# Side-chain substitutions in a minibinder for an Immunity protein 35 domain

The target is an Immunity protein 35 domain-containing protein from Hyphomicrobiales.

Target sequence: MDVHNAAEAETIFRTKFLSTLKHDFVVLETQEHDFGWVFLYTTRRYVETKDPSTLVPGSGPVVVLRNGDVVPLTTSAPPDMAIAAFEADWRKAQGR

Starting binder sequence: SVKERALRYLEQKLIEAGFSDLEEIREIAEKLYEGAEEDIEEAKSEEEIYEILDSRFFQYLYLYSELNQ

The predicted pose of the binder on its target:
């Protein structure tokens, strides 16, 4: 399956990933890359309250690849670093 | 205690990130711990606890920079 734009990628992100979770999440940032799209998200409650206790553990960046695969990234590093590491691995796997 | 060590760890991470108001630092650390307390209770090792705390800290720092500054 080919994913053609951010809107299609977000639909996949919501239906394959967010739908498995209990909380009301909002997308804060969508980044387009050669490999696909990265979604950064948090709870609506955090956006409204800025209360750190409303943050859900394990809510790291999530990649939707152009083939529709969904890849959650590590939460043990800053998002920039997690995304950069994924991109480096992806480029290496391209082998070209 | 596990909680005391976790709070001190989070406070130190906040200080290293540039927070300087001690009352604010303590309040943030407590709230970050509170939101992860169940995960910490289920953790199988001290190493897993620190991974949970790191995840909380990096999530918070990113959101802080995007939403509060």
């Amino acid at each position: 399956m080919d994913v053609h734009n951010a809107a299609e990628a977000e639909t996949i992100f919501r239906t394959k990933f967010l739908s498995t979770l209990k909380h009301d999440f909002v997308v804060l940032e969508t980044q387009e890359h050669d490999f696909g799209w990265v979604f950064l998200y948090t709870t609506r409650r955090y956006v409204e309250t800025k209360d750190p206790s409303t943050l859900v553990p394990g809510s790291g960046p999530v990649v939707v690849l152009r083939n529709g695969d969904v890849v959650p990234l590590t939460t043990s590093a800053p998002p920039d670093m997690a995304i950069a590491a994924f991109e480096a691995d992806w480029r290496k796997a391209q082998g070209r | 205690s596990v909680k005391e060590r976790a709070l001190r760890y989070l406070e130190q991470k906040l200080i290293e990130a540039g927070f300087s108001d001690l009352e604010e630092i303590r309040e943030i650390a407590e709230k970050l711990y509170e939101g992860a307390e169940e995960d910490i209770e289920e953790a199988k090792s001290e190493e897993e606890i620190y991974e949970i705390l790191d995840s909380r800290f990096f999530q918070y720092l990113y959101l802080y920079s995007e939403l509060n500054q």

All structures and binding effects described here come from computation, and none is an experimental measurement.

## 1. Position 58

Substituting F to Y at position 58 of the binder leaves predicted affinity about the same. Both rings, projecting from helix 3, lie against the target's loop residues S76, A77 and P78. The added hydroxyl finds no new partner, and the starting design remains the current lead.

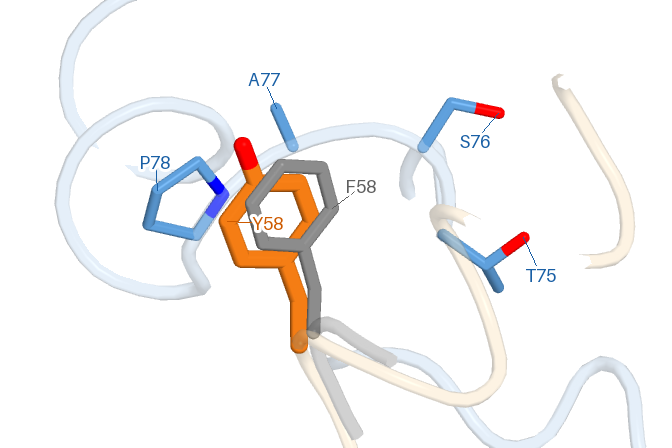
F to Y at position 58 beside target T75, S76, A77 and P78, with the old side chain in gray, the new one in orange and target residues in blue. Dashes in these pictures mark polar contacts in a single prediction; some don't hold up in repeat predictions, and the text doesn't count them.

## 2. Position 62

With Y to V at position 62, predicted binding is weaker. In the lead, Y62 on helix 3 hydrogen bonds to target E29 and rests against target L40 and P79. The variant cannot be placed reliably, but valine is short and has no hydroxyl, so it probably can do neither job. Y62 stays.

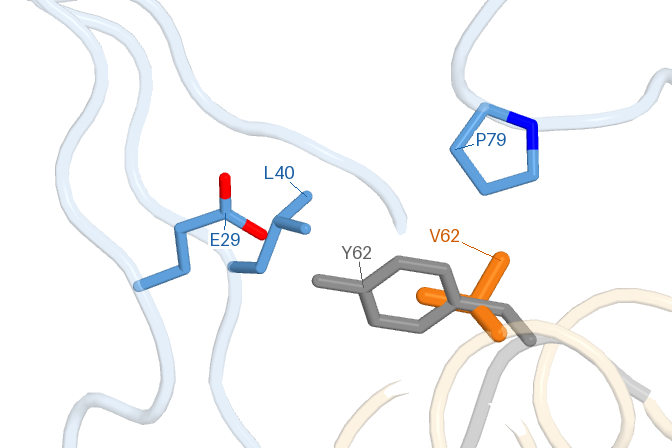
Y to V at position 62, with target E29, L40 and P79.

## 3. Positions 32, 34 and 60

This variant combines L to P at position 32, E to D at position 34 and Y to R at position 60. Predicted affinity is lower, and the binding geometry is uncertain. In the lead, binder L32 and Y60 both meet target P52, Y60 also reaches target L55, and binder E34 only grazes target S53.

Proline could distort helix 2, and arginine brings charge to a nonpolar patch. Either might explain the loss, but the substitutions are not separated, and none is kept.

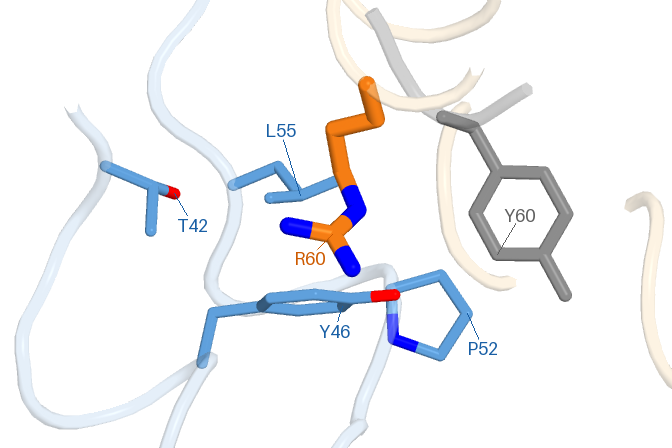
Y to R at position 60, with the variant laid onto the earlier design's pose near target T42, Y46, P52 and L55.

## 4. Position 39

Predicted binding is essentially unchanged by D to S at position 39. This helix 2 residue only brushes target P57 in either form, so its charge seems to matter little. The lead keeps D39.

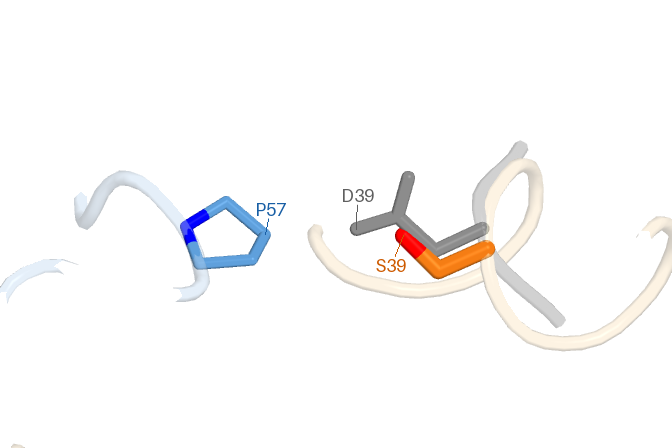
D to S at position 39, next to target P57.

## 5. Position 58

F to M at position 58 gives lower predicted affinity, and no dependable placement emerges. Methionine is hydrophobic but flexible, and it lacks the flat face that binder F58 presents to target S76, A77 and P78. Since tyrosine is tolerated, the ring may be what counts. F58 is retained.

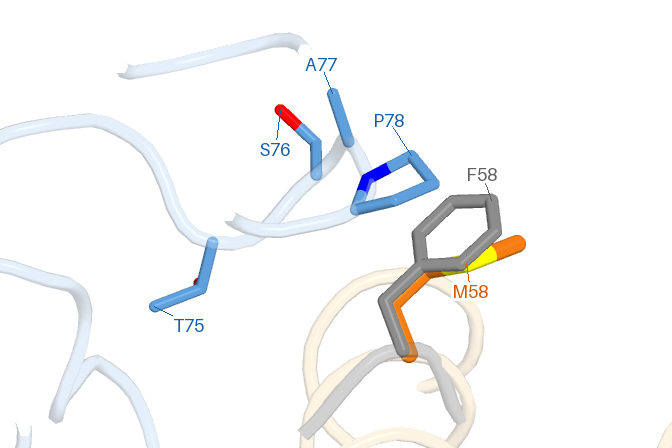
F to M at position 58, alongside target T75, S76, A77 and P78.

## 6. Position 35

After G to A at position 35, predicted binding is much stronger. Glycine on helix 2 makes only glancing contact with target S53 and P57, whereas alanine sits against target S53 and L55. Binder E34 also settles against target S53, and binder E66 against target L28. Meanwhile, binder R56 loses its contact with target L55 and its hydrogen bonds to the backbone of target P52 and L55.

The methyl group probably fills a small gap, and alanine also favors a helix more than glycine does. This variant becomes the current lead.

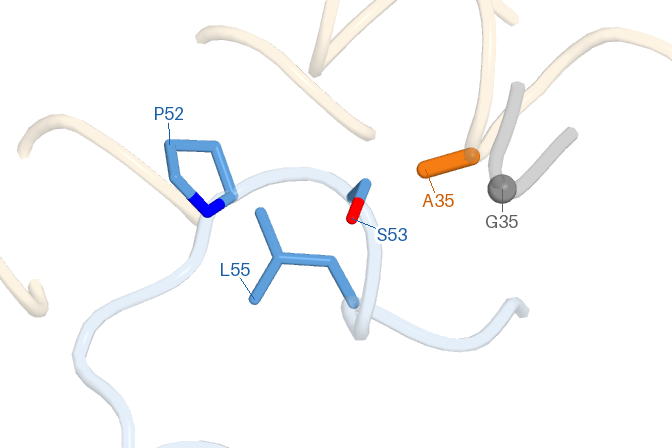
G to A at position 35, facing target P52, S53 and L55.

## 7. Position 58

Predicted affinity is far lower with F to L at position 58. Leucine still touches target A77 and P78 but no longer reaches S76, and binder S55 loses its packing against target T75. A branched aliphatic group apparently covers this loop less well than a ring, which agrees with the methionine result. The lead is unchanged.

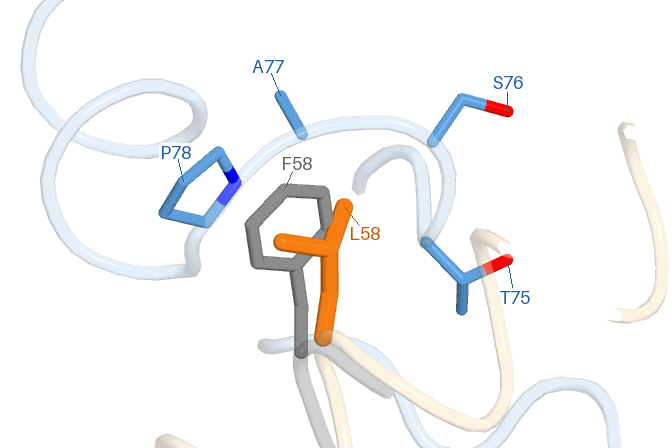
F to L at position 58, near target T75, S76, A77 and P78.

## 8. Positions 55, 58 and 66

Together, S to D at position 55, F to Y at position 58 and E to R at position 66 make predicted binding stronger. Binder D55 keeps serine's hydrogen bond and contact with target T75, and adds a hydrogen bond to the backbone of target G58. Binder Y58 covers the same loop as before. Binder R66 removes a negative charge from beside target E29 and hydrogen bonds to the backbone of target L28. Binder R56 also regains contact with target L55.

Tyrosine made little difference alone, so the gain plausibly comes from position 55, position 66 or both. All three substitutions enter the current lead.

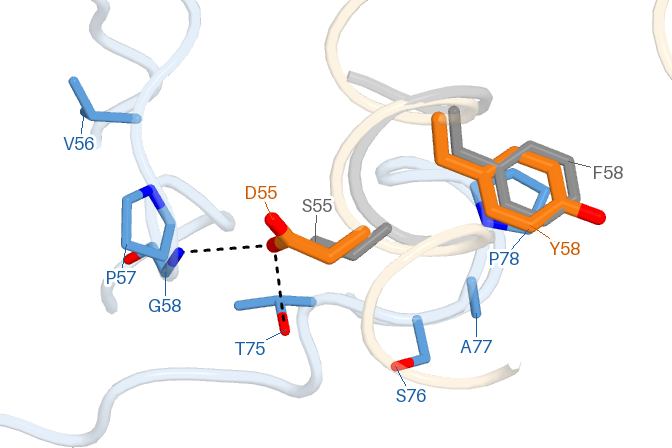
F to Y at position 58 and S to D at position 55, with target V56, P57, G58, T75, S76, A77 and P78.

## 9. Positions 32, 51 and 55

A variant with L to W at position 32, E to F at position 51 and D to S at position 55 has much lower predicted affinity. Its position on the target is unresolved, leaving only the lead's contacts as a guide. There, binder L32 meets target P52, binder E51 forms a backbone hydrogen bond with target S76, and binder D55 bonds to target G58 and T75.

The large aromatic groups may crowd the interface, and serine may give up the bond to G58. No single cause can be assigned, and the variant is set aside.

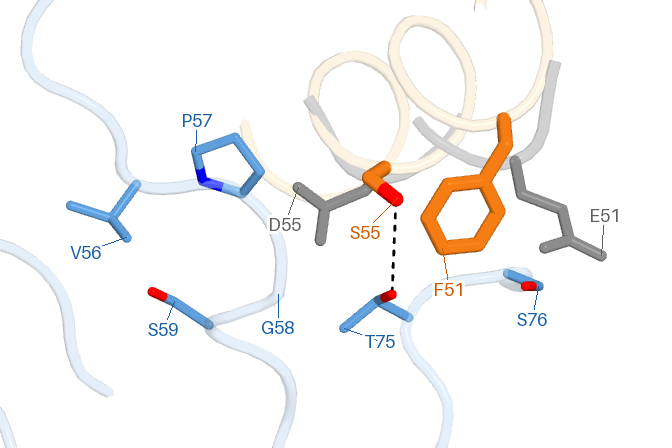
D to S at position 55 and E to F at position 51, with target V56, P57, G58, S59, T75 and S76.

## 10. Position 56

R to M at position 56 yields higher predicted affinity. Both side chains lie against target L55 and P57, but arginine has had no hydrogen bonds to the target since alanine arrived at position 35. Methionine likely suits this nonpolar surface because it covers it without burying a charge.

Around it, binder D39 and D55 gain contact with target P57, and binder L63 with target L55. Binder D55 loses its hydrogen bond to target T75, and binder Q59 its contact with target L55. M56 is carried forward in the current lead.

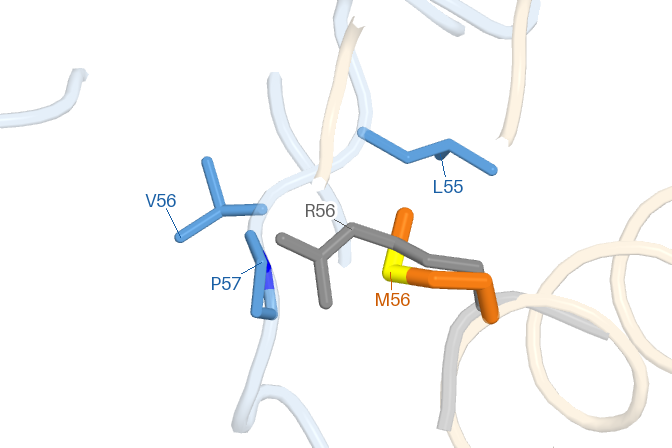
R to M at position 56, beside target L55, V56 and P57.

## 11. Position 58

Reverting Y to F at position 58 has no clear effect on predicted binding. The ring still lies along target S76, A77 and P78, which again suggests that the hydroxyl is dispensable. The lead keeps Y58.

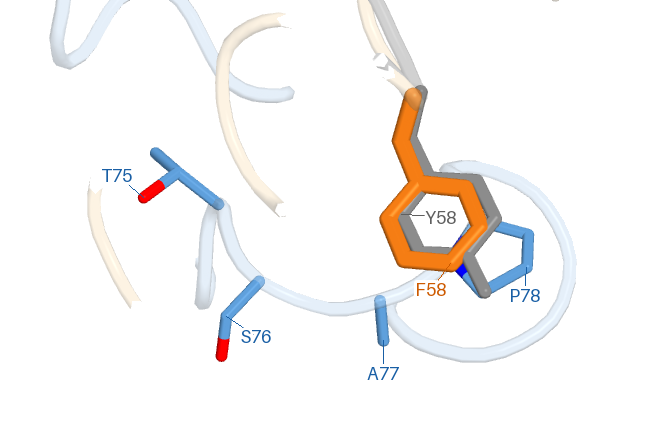
Y to F at position 58, with target T75, S76, A77 and P78.

## 12. Position 35

With A to V at position 35, predicted affinity holds about steady. Valine keeps the contact with target S53 and extends to P57. Binder E51 gains contact with target S76 and binder Y60 with target L55, while binder E34 loses target S53. There seems to be room for a slightly larger group but no net benefit, so A35 remains.

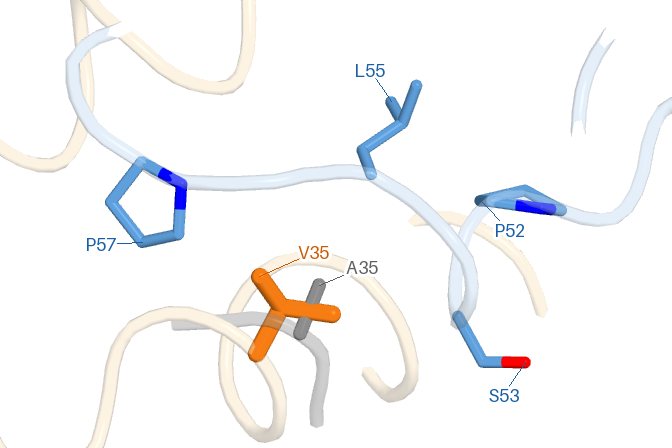
A to V at position 35, near target P52, S53, L55 and P57.

## 13. Positions 55, 59 and 63

Combining D to S at position 55, Q to E at position 59 and L to I at position 63 makes predicted binding much weaker. Serine hydrogen bonds to target T75 but gives up the bond to the target G58 backbone and the contact with P57. Binder Q59 hydrogen bonds to the backbone of target V56, whereas glutamate only skims that loop. Isoleucine keeps target T42 and Y46 but trades L55 for L28.

Elsewhere, binder R66 swaps its bond to the target L28 backbone for a salt bridge with target E29. Binder K31 and Y60 gain contact with target D51 and L55, respectively.

Unlike glutamine, charged glutamate cannot donate a hydrogen bond, which could explain its looser fit. The other substitutions may contribute as much, and none is adopted.

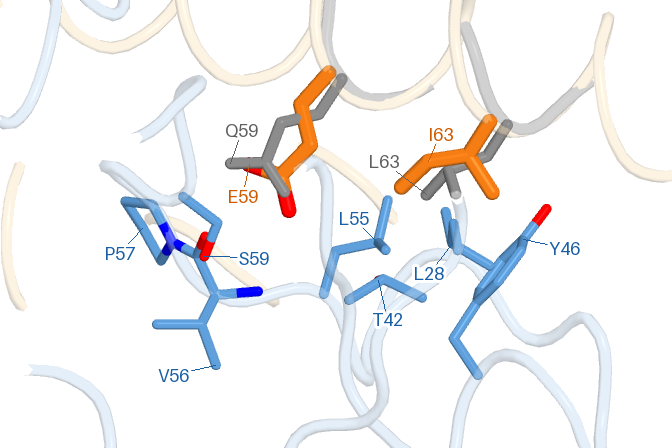
L to I at position 63 and Q to E at position 59, among target L28, T42, Y46, L55, V56, P57 and S59.

## 14. Positions 32, 34 and 56

Predicted affinity is far lower for L to H at position 32, E to D at position 34 and M to S at position 56 together. The modelled arrangement is too uncertain to interpret. In the lead, these residues rest against target P52, S53, and the L55 and P57 pair, respectively. Making positions 32 and 56 polar could leave the nonpolar patch poorly covered, though neither effect is isolated. The lead stands.

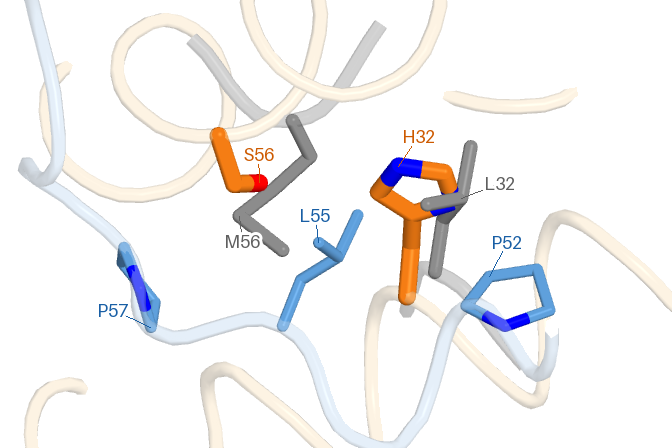
M to S at position 56 and L to H at position 32, with target P52, L55 and P57.

## 15. Position 51

E to D at position 51 leaves predicted binding comparable to the lead's. Aspartate on helix 3 sits against target S76, which glutamate only grazes. This closer contact brings no evident benefit, so binder E51 stays.

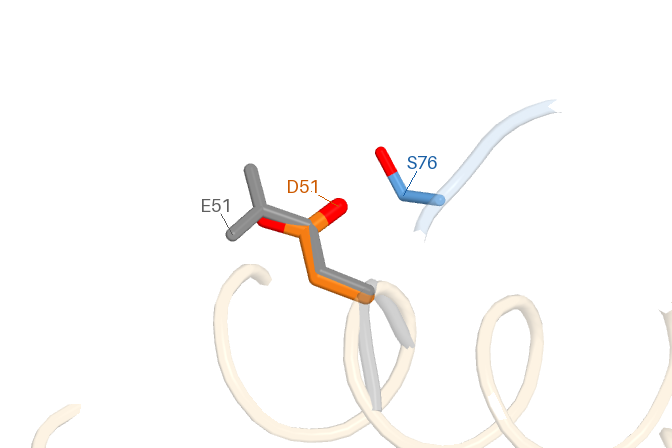
E to D at position 51, next to target S76.

## 16. Position 67

For L to M at position 67, predicted affinity is about equal to the lead's. Methionine preserves leucine's contacts with target Y46, V47 and K50 and also reaches L28. Binder R66 gains packing against target L28 and a salt bridge with E29. These additions do not translate into a predicted gain, and L67 is kept.

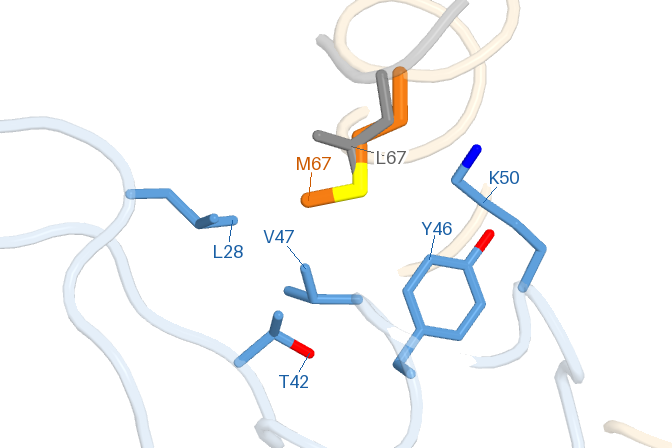
L to M at position 67, with target L28, T42, Y46, V47 and K50.

## The resulting design

The best design overall is variant 10. It carries G to A at position 35, S to D at position 55, R to M at position 56, F to Y at position 58 and E to R at position 66. Its predicted binding is much stronger than the starting design's, and its interface is modelled with confidence.

Final binder sequence: SVKERALRYLEQKLIEAGFSDLEEIREIAEKLYEAAEEDIEEAKSEEEIYEILDDMFYQYLYLYSRLNQ

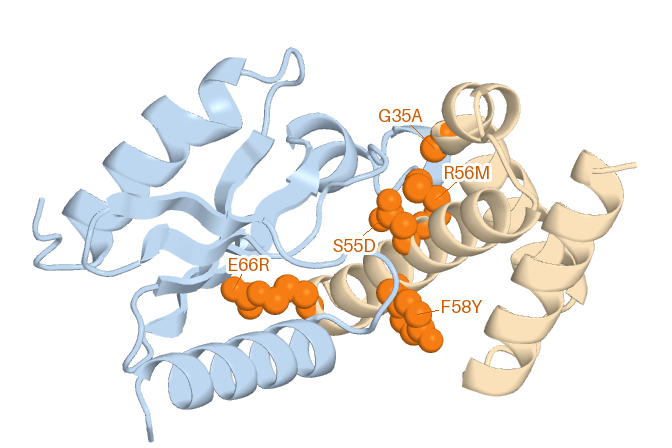
The final complex, with the target in pale blue, the binder in pale orange and side chains that differ from the start as orange spheres.

## What this target wants from a binder

The predictions favor close, largely nonpolar coverage of the target surface from P52 to P57. On the binder, that means alanine or valine rather than glycine at position 35, and methionine rather than arginine at position 56. Binder L32 and Y60 cover target P52, although both were changed only in combinations.

Along helix 3, the predictions favor an aromatic ring at position 58, against target S76 to P78, and tyrosine at position 62, bonded to target E29. Binder L63 and L67 provide hydrophobic contact around target Y46, with methionine also tolerated at position 67. Binder D55, Q59 and R66 hydrogen bond to the target backbone at G58, V56 and L28, though their individual contributions are not established. Binder positions 39 and 51 accept the small polar changes tried.

The predictions argue against leucine or methionine at position 58 and valine at position 62. They also disfavor the combinations that replace binder L32 or return position 55 to serine, without showing which substitution is responsible.